# Reading a nanobody interface with a YdhG-like protein, one trial at a time

The target was a YdhG-like domain-containing protein from Fluviicola, possibly just one domain of it: MKTSDERITNYISKSADFAQPILTQLREIVHDFCPEVEEGMKWSMPFFMYHGKILCSMASFKNHCSFGFWLHSEMSDLHRLFKRSAEGGMGSLGKITSPDDLPKDDQLGAYILEAMNLIEQGTIPRELNPKFKKPLTEIPAELIALLESEPKAKVVFESLPPSHQREYIHWIAEAKREETKQRRLQQTIENLLEGKSKDWKYIR

The starting binder was this nanobody: QVQLQESGGGLVQAGGSLRLSCVASGRIYDDDIMVWFRQAPGKERKFVAAIKSERKIYAESVKGRFTISRDNAKNTVHLQMNSLKPEDTAVYYCHSISTRERKQYWGKGTQVTVSS

Predicted starting complex, target first:
């Protein structure tokens, strides 16, 4: 029996007609190559967990779907699947508008097996590894992780003026309680998906 | 509890061939995923090949040179390695992912050394 989260089933059923077969097929491929996978929802999106770590995630948007590996920065990308997103080195398969945009099952399967192996070795994403932290910007680790899982939001964030980027970074970092931090992270992603800065109501 | 034991490693000159075997102490089913990984000295363990039912999957670096196969009646998985290169030098690990048990198992590995 496959492990199934009703929230992901509902997410798929509420997606646009074009997206439902895409998300269903992605869900099936993940279970096919990762029988231990645990399903979950994070930031209102389907996530797939392996040994307590995020393996991959998927989402639907108005005109496309996305699918991405948490450990994309550490993966070999032997079939060069990670290049369909807007500029900025995302770990997504690019914009997926039909099942034909999906890589072959064998190619995606190899990526799933590689990601599982990296998780078992204790690998963490380069962006979250203190050893490889970017020298110019102290972006909160949770924000880095969230942006890597959300290619559309990442593109918007990277297109913001540096001052607007710092507003989000500071706002999240100022949270004294974890509950407040999680609310601010969620709000940040929602704003970015709508093309807004932290103080969006004051921006022309 | 499944135990996996690799054999068939050794020293071989570049261009040569080796055949690795992995014997499981328990039954291997068609829907199980059998995988070969390798770990070169000082490096992380890397994917080499996998088999699930009739689907065979290879890392690009070994495609066309290595062949994975499975004999479920003998609970055995093989890796035929041809046209070996010094960069193939590694400890090769057998890995089993049981769909029915929702569990995974690792072998102890077998050393392959390819001399130039």
């Amino acid at each position: 029996m496959k492990t199934s989260d009703e929230r992901i089933t509902n997410y798929i059923s509420k997606s646009a007609d074009f997206a439902q077969p895409i998300l269903t097929q992605l869900r099936e491929i993940v279970h096919d190559f990762c029988p231990e996978v645990e399903e979950g929802m994070k930031w209102s999106m389907p996530f797939f967990m392996y040994h307590g770590k995020i393996l991959c995630s998927m989402a639907s948007f108005k005109n496309h779907c996305s699918f991405g590996f948490w450990l994309h920065s550490e993966m070999s990308d032997l079939h060069r699947l990670f290049k369909r997103s807007a500029e900025g080195g995302m770990g997504s398969l690019g914009k997926i508008t039909s099942p034909d945009d999906l890589p072959k099952d064998d190619q995606l399967g190899a990526y799933i097996l590689e990601a599982m192996n990296l998780i078992e070795q204790g690998t963490i994403p380069r962006e979250l590894n203190p050893k490889f932290k970017k020298p110019l910007t102290e972006i909160p680790a949770e924000l880095i992780a969230l942006l890597e899982s959300e290619p559309k939001a990442k593109v918007v964030f990277e297109s913001l003026p540096p001052s607007h980027q710092r507003e989000y970074i500071h706002w999240i970092a100022e949270a004294k309680r974890e509950e407040t931090k999680q609310r601010r992270l969620q709000q940040t992603i929602e704003n970015l998906l709508e093309g807004k800065s932290k103080d969006w109501k004051y921006i022309r | 509890q499944v135990q996996l034991q690799e054999s068939g490693g050794g020293l071989v000159q570049a261009g040569g061939s080796l055949r690795l075997s992995c014997v499981a102490s328990g039954r291997i089913y068609d829907d199980d995923i059998m995988v070969w990984f390798r770990q070169a000295p000082g490096k992380e363990r890397k994917f080499v090949a996998a088999i699930k039912s009739e689907r065979k999957i290879y890392a690009e670096s070994v495609k066309g040179r290595f062949t994975i196969s499975r004999d479920n009646a003998k609970n055995t998985v093989h890796l035929q390695m041809n046209s070996l290169k010094p960069e193939d030098t590694a400890v090769y690990y057998c890995h089993s992912i049981s769909t029915r048990e929702r569990k995974q198992y690792w072998g102890k590995g077998t050393q392959v050394t390819v001399s130039s």

Residues are numbered sequentially along each chain, without an antibody numbering scheme. All structures and outcomes here are computed predictions, and real binding may differ.

## The site

The site was mostly helical, with hydrophobic target residues (F33, A110, L113) among acidic ones (D32, D105, D106, E120). Target loops added T3, P35 and E36, and a strand added Y50.

In the starting model, binder I33 in CDR1 rested against target F33 and L113. In CDR2, binder K52 and R55 formed salt bridges with target D32, while binder I57 lay against target F33 and D106. CDR3 placed I97 on target P35, R102 by target T3, P35 and E36, and Q104 by target Y50 and E120. The framework also took part, with binder F37, R45, F47 and W106 meeting the target helix that includes A110 through Q121.

Each trial mutated the parent, meaning the best design up to that point, and was compared with it.

## CDR1 and CDR2, around target D32 and F33

Trial 1 made I57V in CDR2, and predicted binding was much weaker. The isoleucine had packed against target F33 and D106, but with valine the nanobody could not be placed reliably on the target. Valine is just one carbon smaller, which suggests that the fit depended on the full reach of isoleucine. The starting design remained the parent.

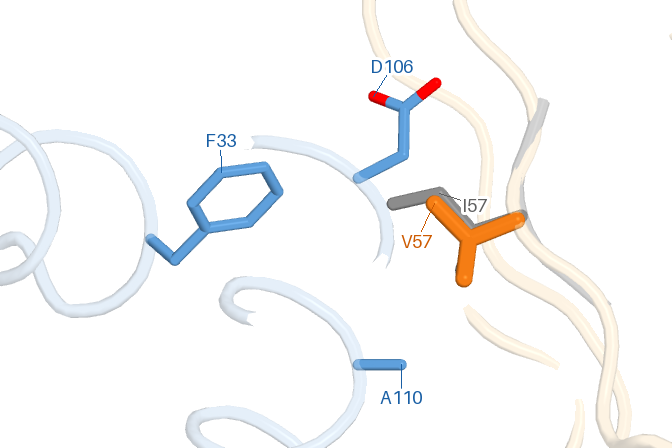
I57V overlaid on the parent's pose near target F33, D106 and A110, with the old side chain gray, the new one orange and target residues blue. Each close-up shows one of several predicted models, with close polar atoms joined by dashes; a bond that most other predictions lack is treated as absent in the text.

Trial 2 combined I33W in CDR1 with I57V and gave a much poorer predicted binder. Binder I33 had been in contact with target F33 and L113, and the variant had no dependable binding mode. Tryptophan might crowd that spot, but I57V alone had already caused a large loss, so the pair revealed little about position 33.

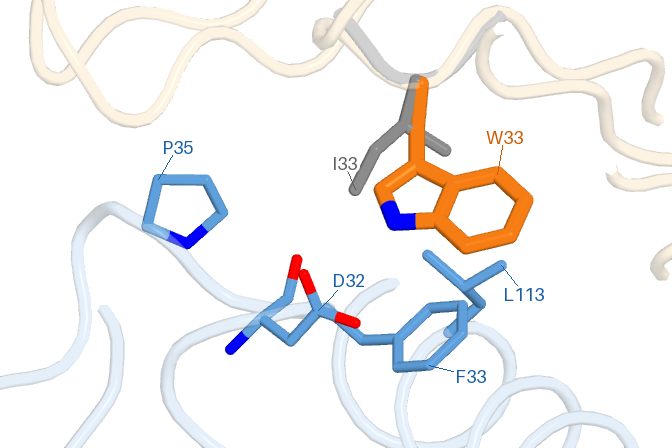
I33W overlaid on the parent's pose, with target D32, F33, P35 and L113.

In trial 3, S53R in CDR2 left predicted binding essentially unchanged. Neither serine nor arginine made lasting contact with the target, although binder R55 gained a salt bridge with target D105. A positive charge near an acidic surface need not help if it finds no partner. The mutation was not kept.

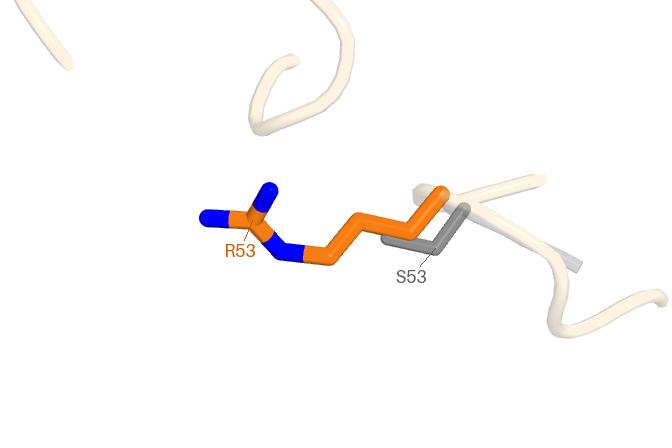
S53R, with no target residue close enough to be drawn.

With R55N in CDR2, the design in trial 4 was expected to be a much weaker binder. The arginine had formed a salt bridge with target D32, and without it the position of the nanobody became uncertain. Asparagine is shorter and neutral, so the loss of reach and charge beside this acidic patch was a likely cause.

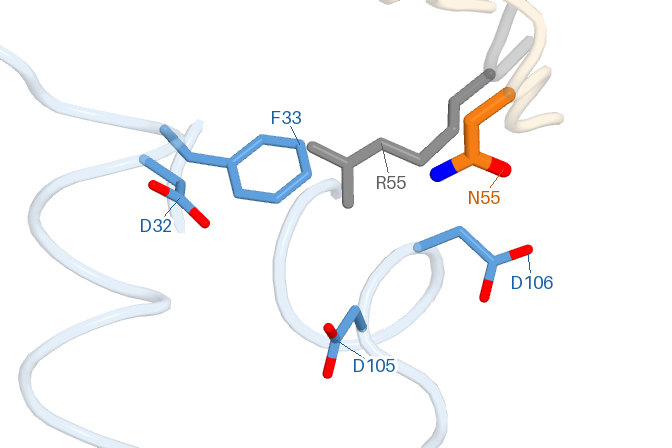
R55N beside target D32, F33, D105 and D106.

## The CDR loops and the rim of the site

Trial 5 introduced S98D in CDR3, and the result was a poorer predicted binder. The serine had only grazed target P35, and the aspartate made no consistent contact. Elsewhere, binder T99 settled against target P35 and binder Q104 gained a hydrogen bond to target H51. These contacts did not explain the decline, though an added negative charge may have suited the acidic site poorly.

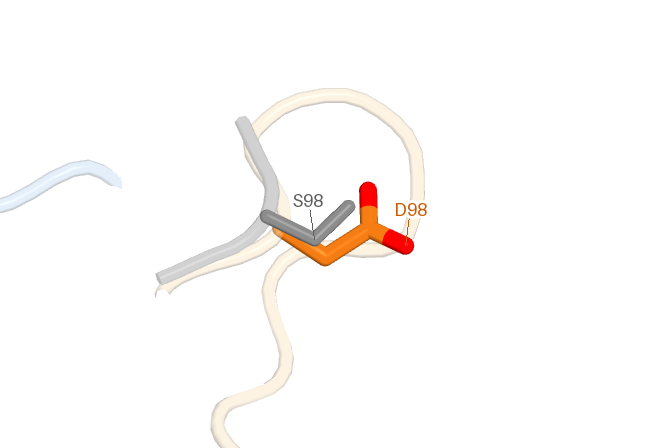
S98D, with no target residue within drawing range.

Trial 6 paired K52L and R55Y in CDR2, and predicted binding became much weaker. Both original residues had formed salt bridges with target D32, and the lysine had also packed against it. No convincing complex emerged with the replacements, neither of which can pair with a carboxylate through charge. This agreed with trial 4 but did not isolate the role of K52.

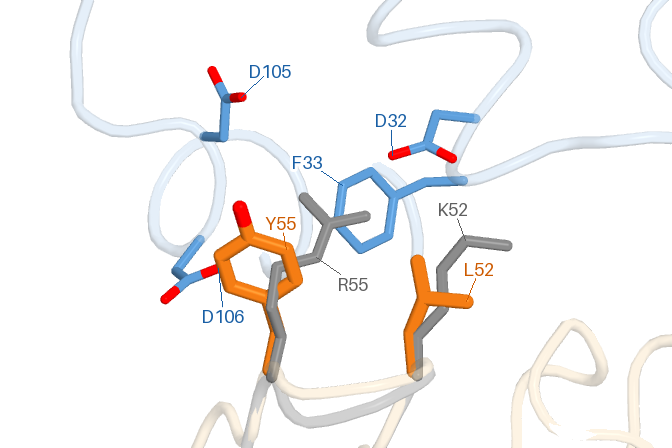
K52L and R55Y overlaid on the parent's pose, near target D32, F33, D105 and D106.

I57H in CDR2 and K103I in CDR3 made the design in trial 7 a much poorer predicted binder. Binder I57 had rested on target F33 and D106, whereas binder K103 had merely brushed target E36. The variant could not be positioned with confidence. A polar, flat histidine is an unlikely substitute for isoleucine against a phenyl ring, but K103I may also have contributed.

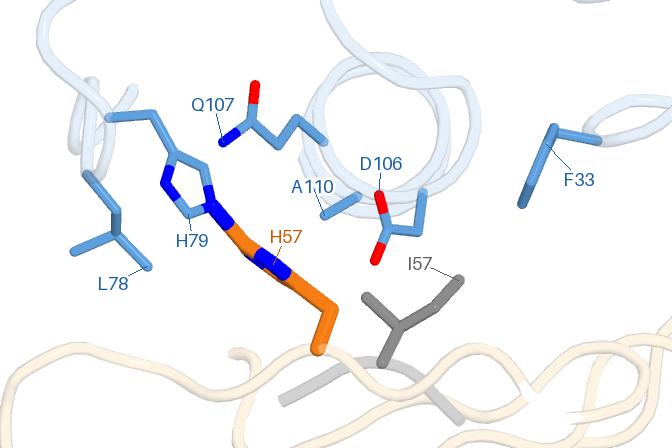
I57H among target F33, L78, H79, D106, Q107 and A110.

Trial 8 joined R55N to K103R, and this design was expected to be a much weaker binder. It gave up the bridge from binder R55 to target D32 and, as in trial 4, had no reliable placement. K103R preserved the positive charge near target E36 but did not rescue the design.

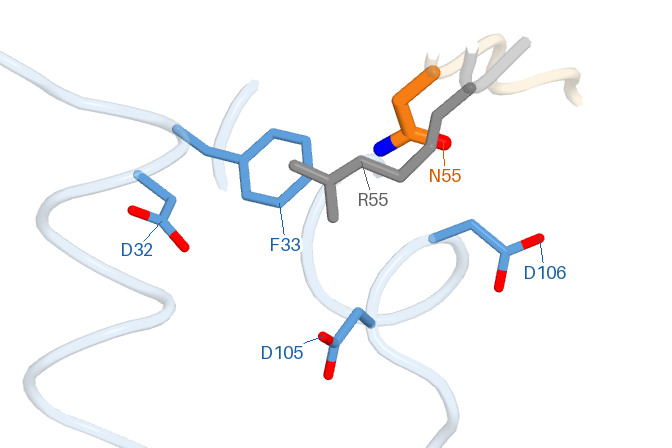
R55N near target D32, F33, D105 and D106.

Trial 9 changed CDR2 with K56R and A59W, and predicted binding stayed about the same. Binder residue 56 touched target D106 only lightly, as either lysine or arginine. Alanine 59 had scarcely reached target L78, while tryptophan lay against both S76 and L78. Binder R45 also gained a salt bridge with target E120. The added contacts brought no net benefit, and the parent was retained.

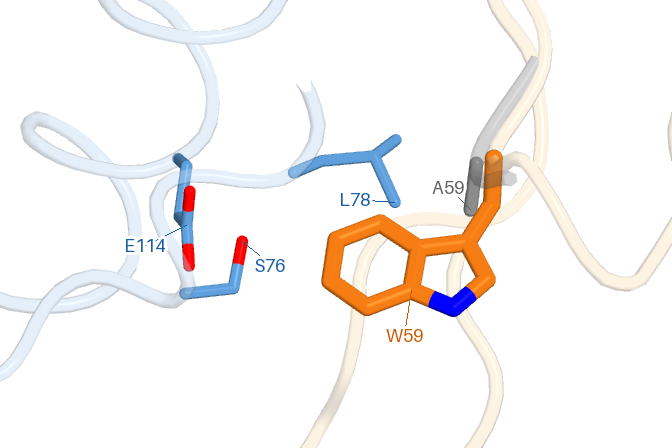
A59W next to target S76, L78 and E114.

In trial 10, I33L in CDR1 together with K52R in CDR2 produced a much poorer predicted binder. The parent had used I33 against target F33 and L113, and K52 against target D32, but the variant's arrangement was unresolved. Both mutations preserve chemical class while altering shape: leucine branches at a different carbon, and arginine ends in a broad, flat group. Geometry therefore seemed to matter at one or both positions.

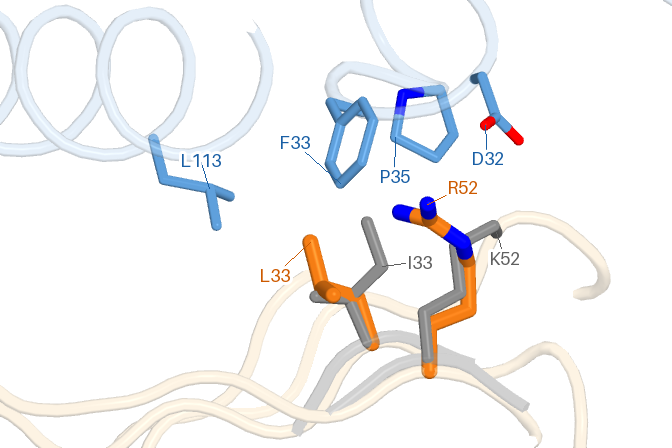
I33L and K52R overlaid on the parent's pose, with target D32, F33, P35 and L113.

## CDR3 near target E36, and the CDR1 and CDR2 contacts

Trial 11 combined E54G in CDR2 with Q104S in CDR3, and predicted binding was much stronger. Binder residue 54 had no stable target contact before or after. At 104, glutamine had hydrogen-bonded to target Y50 and E120, whereas the shorter serine bonded to target E36. Binder R102 gained packing against target P35, and binder F47 lost its contact with target L113.

Serine may have let CDR3 sit more comfortably. Alternatively, glycine may have helped by removing a negative charge near an acidic target or by easing the CDR2 turn. Neither mutation was tested alone, so the credit could not be divided. Both were carried forward in the new parent.

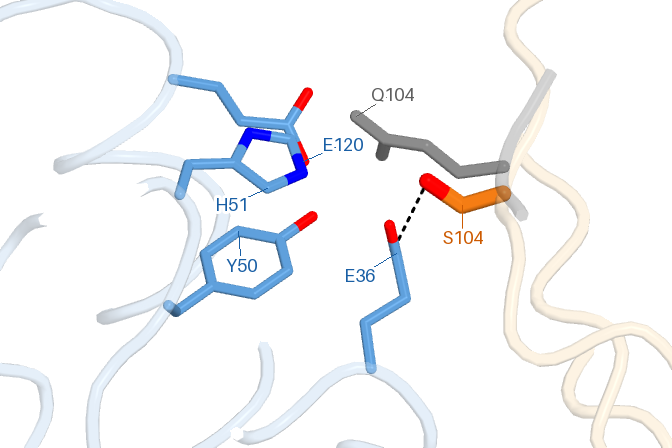
Q104S with target E36, Y50, H51 and E120.

Trial 12 made S104D in CDR3, giving a much poorer predicted binder. Serine had hydrogen-bonded to target E36, and the aspartate variant found no well-defined position on the target. A serine hydroxyl can donate a hydrogen bond to glutamate, which a charged aspartate cannot do. Repulsion from target E36 and nearby E120 was a plausible further cost.

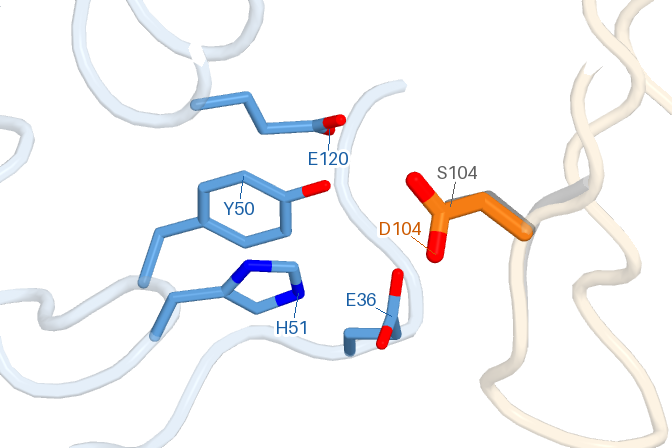
S104D overlaid on the parent's pose, near target E36, Y50, H51 and E120.

The design in trial 13 carried I33L in CDR1 and I57F in CDR2 and was expected to be a much weaker binder. The original isoleucines had both packed against target F33, with I33 also meeting target L113 and I57 meeting target D106. Replacing them left the complex poorly defined. Since both new residues were hydrophobic, hydrophobicity alone seemed insufficient, although either mutation could have been responsible.

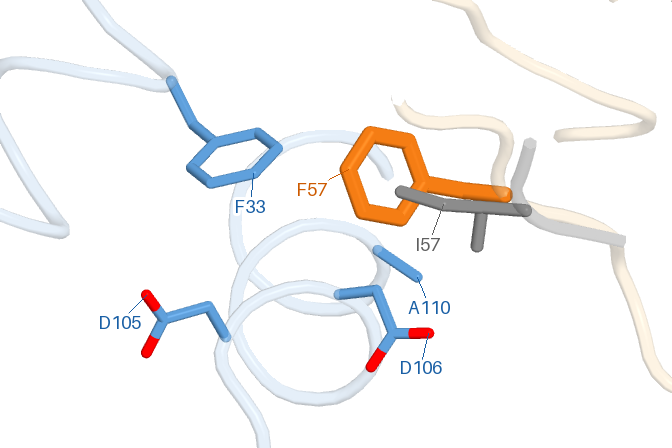
I57F beside target F33, D105, D106 and A110.

With R102Q in CDR3, trial 14 showed weaker predicted binding. The arginine had hydrogen-bonded to target T3 and the backbone of target P35, and had packed against both residues. Glutamine kept only the backbone bond. Its shorter side chain apparently could not span these target loops as arginine did, and the parent stood.

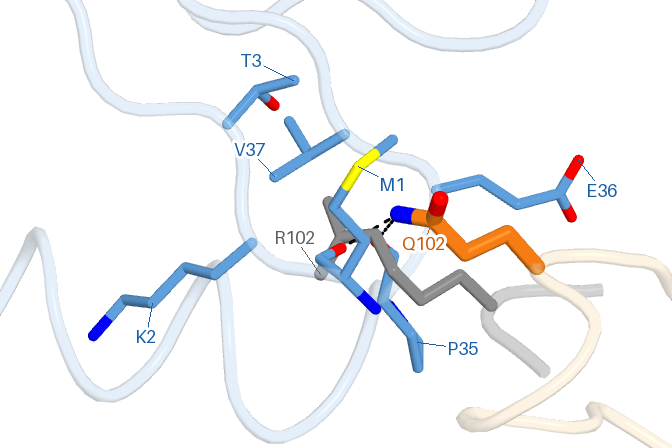
R102Q with target M1, K2, T3, P35, E36 and V37.

## CDR2 and CDR3, from target D106 to E120

Trial 15 paired R55W in CDR2 with S104F in CDR3 and yielded a poorer predicted binder. In the parent, binder R55 had bridged to target D32 and D106 and packed against the latter, while binder S104 had bonded to target E36. The variant bound in a different orientation, with W55 hydrogen-bonding to target E120 and F104 lying against target L78, H79, A110, Y111 and E114. These contacts belonged to another binding mode, so they said little about how either ring would fit the original one.

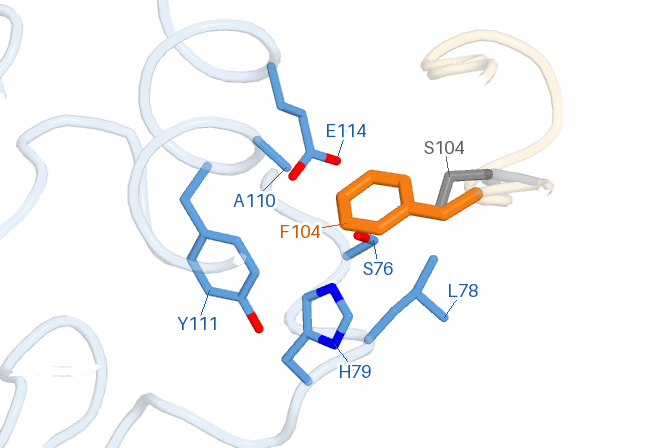
S104F with the old binder overlaid on the new pose, near target S76, L78, H79, A110, Y111 and E114.

For trial 16, the mutations were A50G and I57F in CDR2, and predicted binding was much weaker. Binder A50 had been in faint contact with target L113, and binder I57 had packed against target F33 and D106. No trustworthy placement was found. Phenylalanine may have been too bulky, consistent with trial 13, but glycine could also have loosened the base of the loop.

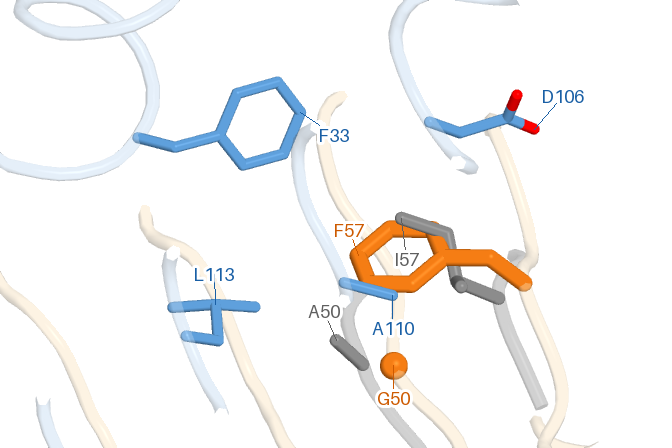
A50G and I57F with target F33, D106, A110 and L113.

Trial 17 placed H95K at the base of CDR3, and the design was expected to be a stronger binder. Histidine had hardly reached target E120, whereas lysine formed a salt bridge with it. Lysine is longer and more reliably positive, which probably let it engage that carboxylate. Unlike the arginine in trial 3, this new charge had a direct partner. H95K was added to the parent.

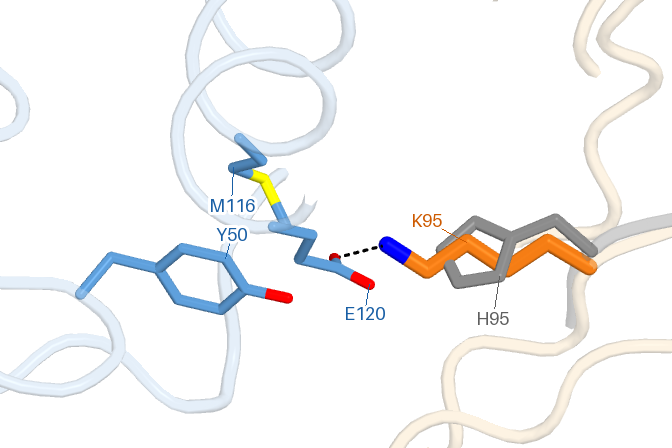
H95K near target Y50, M116 and E120.

Trial 18 combined R102Q and S104R in CDR3, and the variant was a much poorer predicted binder. Binder residue 102 lost its hydrogen bonds to target T3 and the V37 backbone, along with its packing on target P35, and kept only the bond to the P35 backbone. Residue 104 gave up target E36. As arginine, it hydrogen-bonded to target Y50 and H51, packed against H51 and E120, and formed a salt bridge with E120.

Those new contacts did not compensate. The decline exceeded that from R102Q alone, hinting that arginine at 104 carried its own cost, although the two trials had different parents.

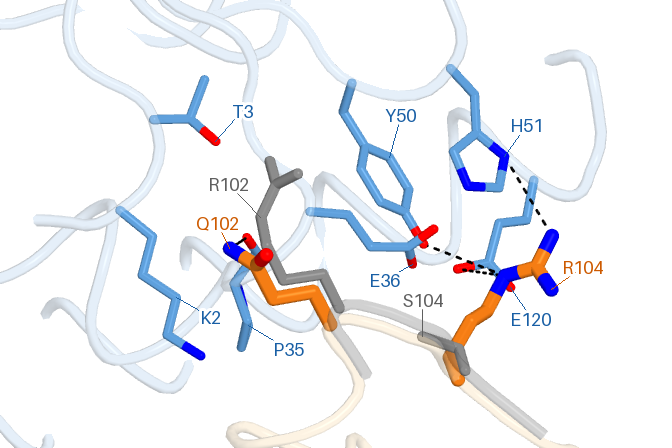
R102Q and S104R with target K2, T3, P35, E36, Y50, H51 and E120.

## The resulting complex

The best design was the one from trial 17, carrying E54G, H95K and Q104S. It was a much better predicted binder than the starting nanobody, and its interface was modelled with confidence.

Its sequence was: QVQLQESGGGLVQAGGSLRLSCVASGRIYDDDIMVWFRQAPGKERKFVAAIKSGRKIYAESVKGRFTISRDNAKNTVHLQMNSLKPEDTAVYYCKSISTRERKSYWGKGTQVTVSS

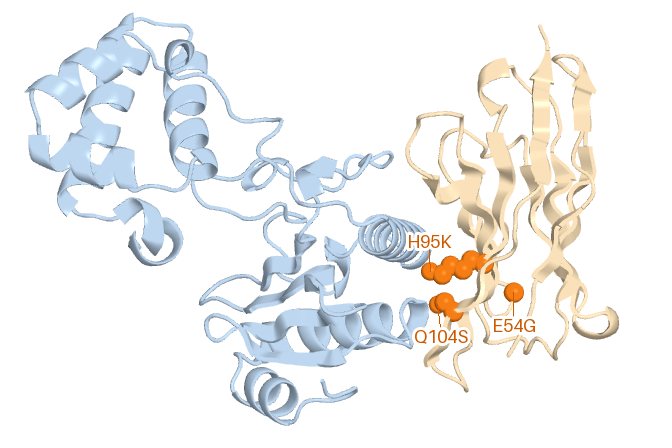
The whole final complex, with the target pale blue, the binder pale orange and the side chains that differ from the start shown as orange spheres.

## What this target wants from a binder

The predictions favored a closely fitted hydrophobic contact with target F33 and L113, supplied by binder I33 and I57. At 57, even shortening isoleucine to valine was costly. The case for I33 was less direct, since it was only changed in pairs. Binder F37, R45, F47 and W106 lined the target helix from A110 to Q121 but were never varied.

Around that center, the predictions favored long, positive side chains with specific partners: binder R55 and probably K52 for target D32, K95 for target E120, and R102 for target T3 and the P35 and V37 backbone. At binder 104, they favored a small, neutral hydrogen-bond donor facing target E36, with the caveat that serine arrived together with glycine at 54.

They argued against acidic residues at binder 98 and 104, against removing the arginines at 55 and 102, and, less certainly, against large side chains at 57 and 104. Extra charge or bulk at the rim, at binder 53 or 59, brought no predicted gain, and additional contacts did not in themselves make a better predicted binder.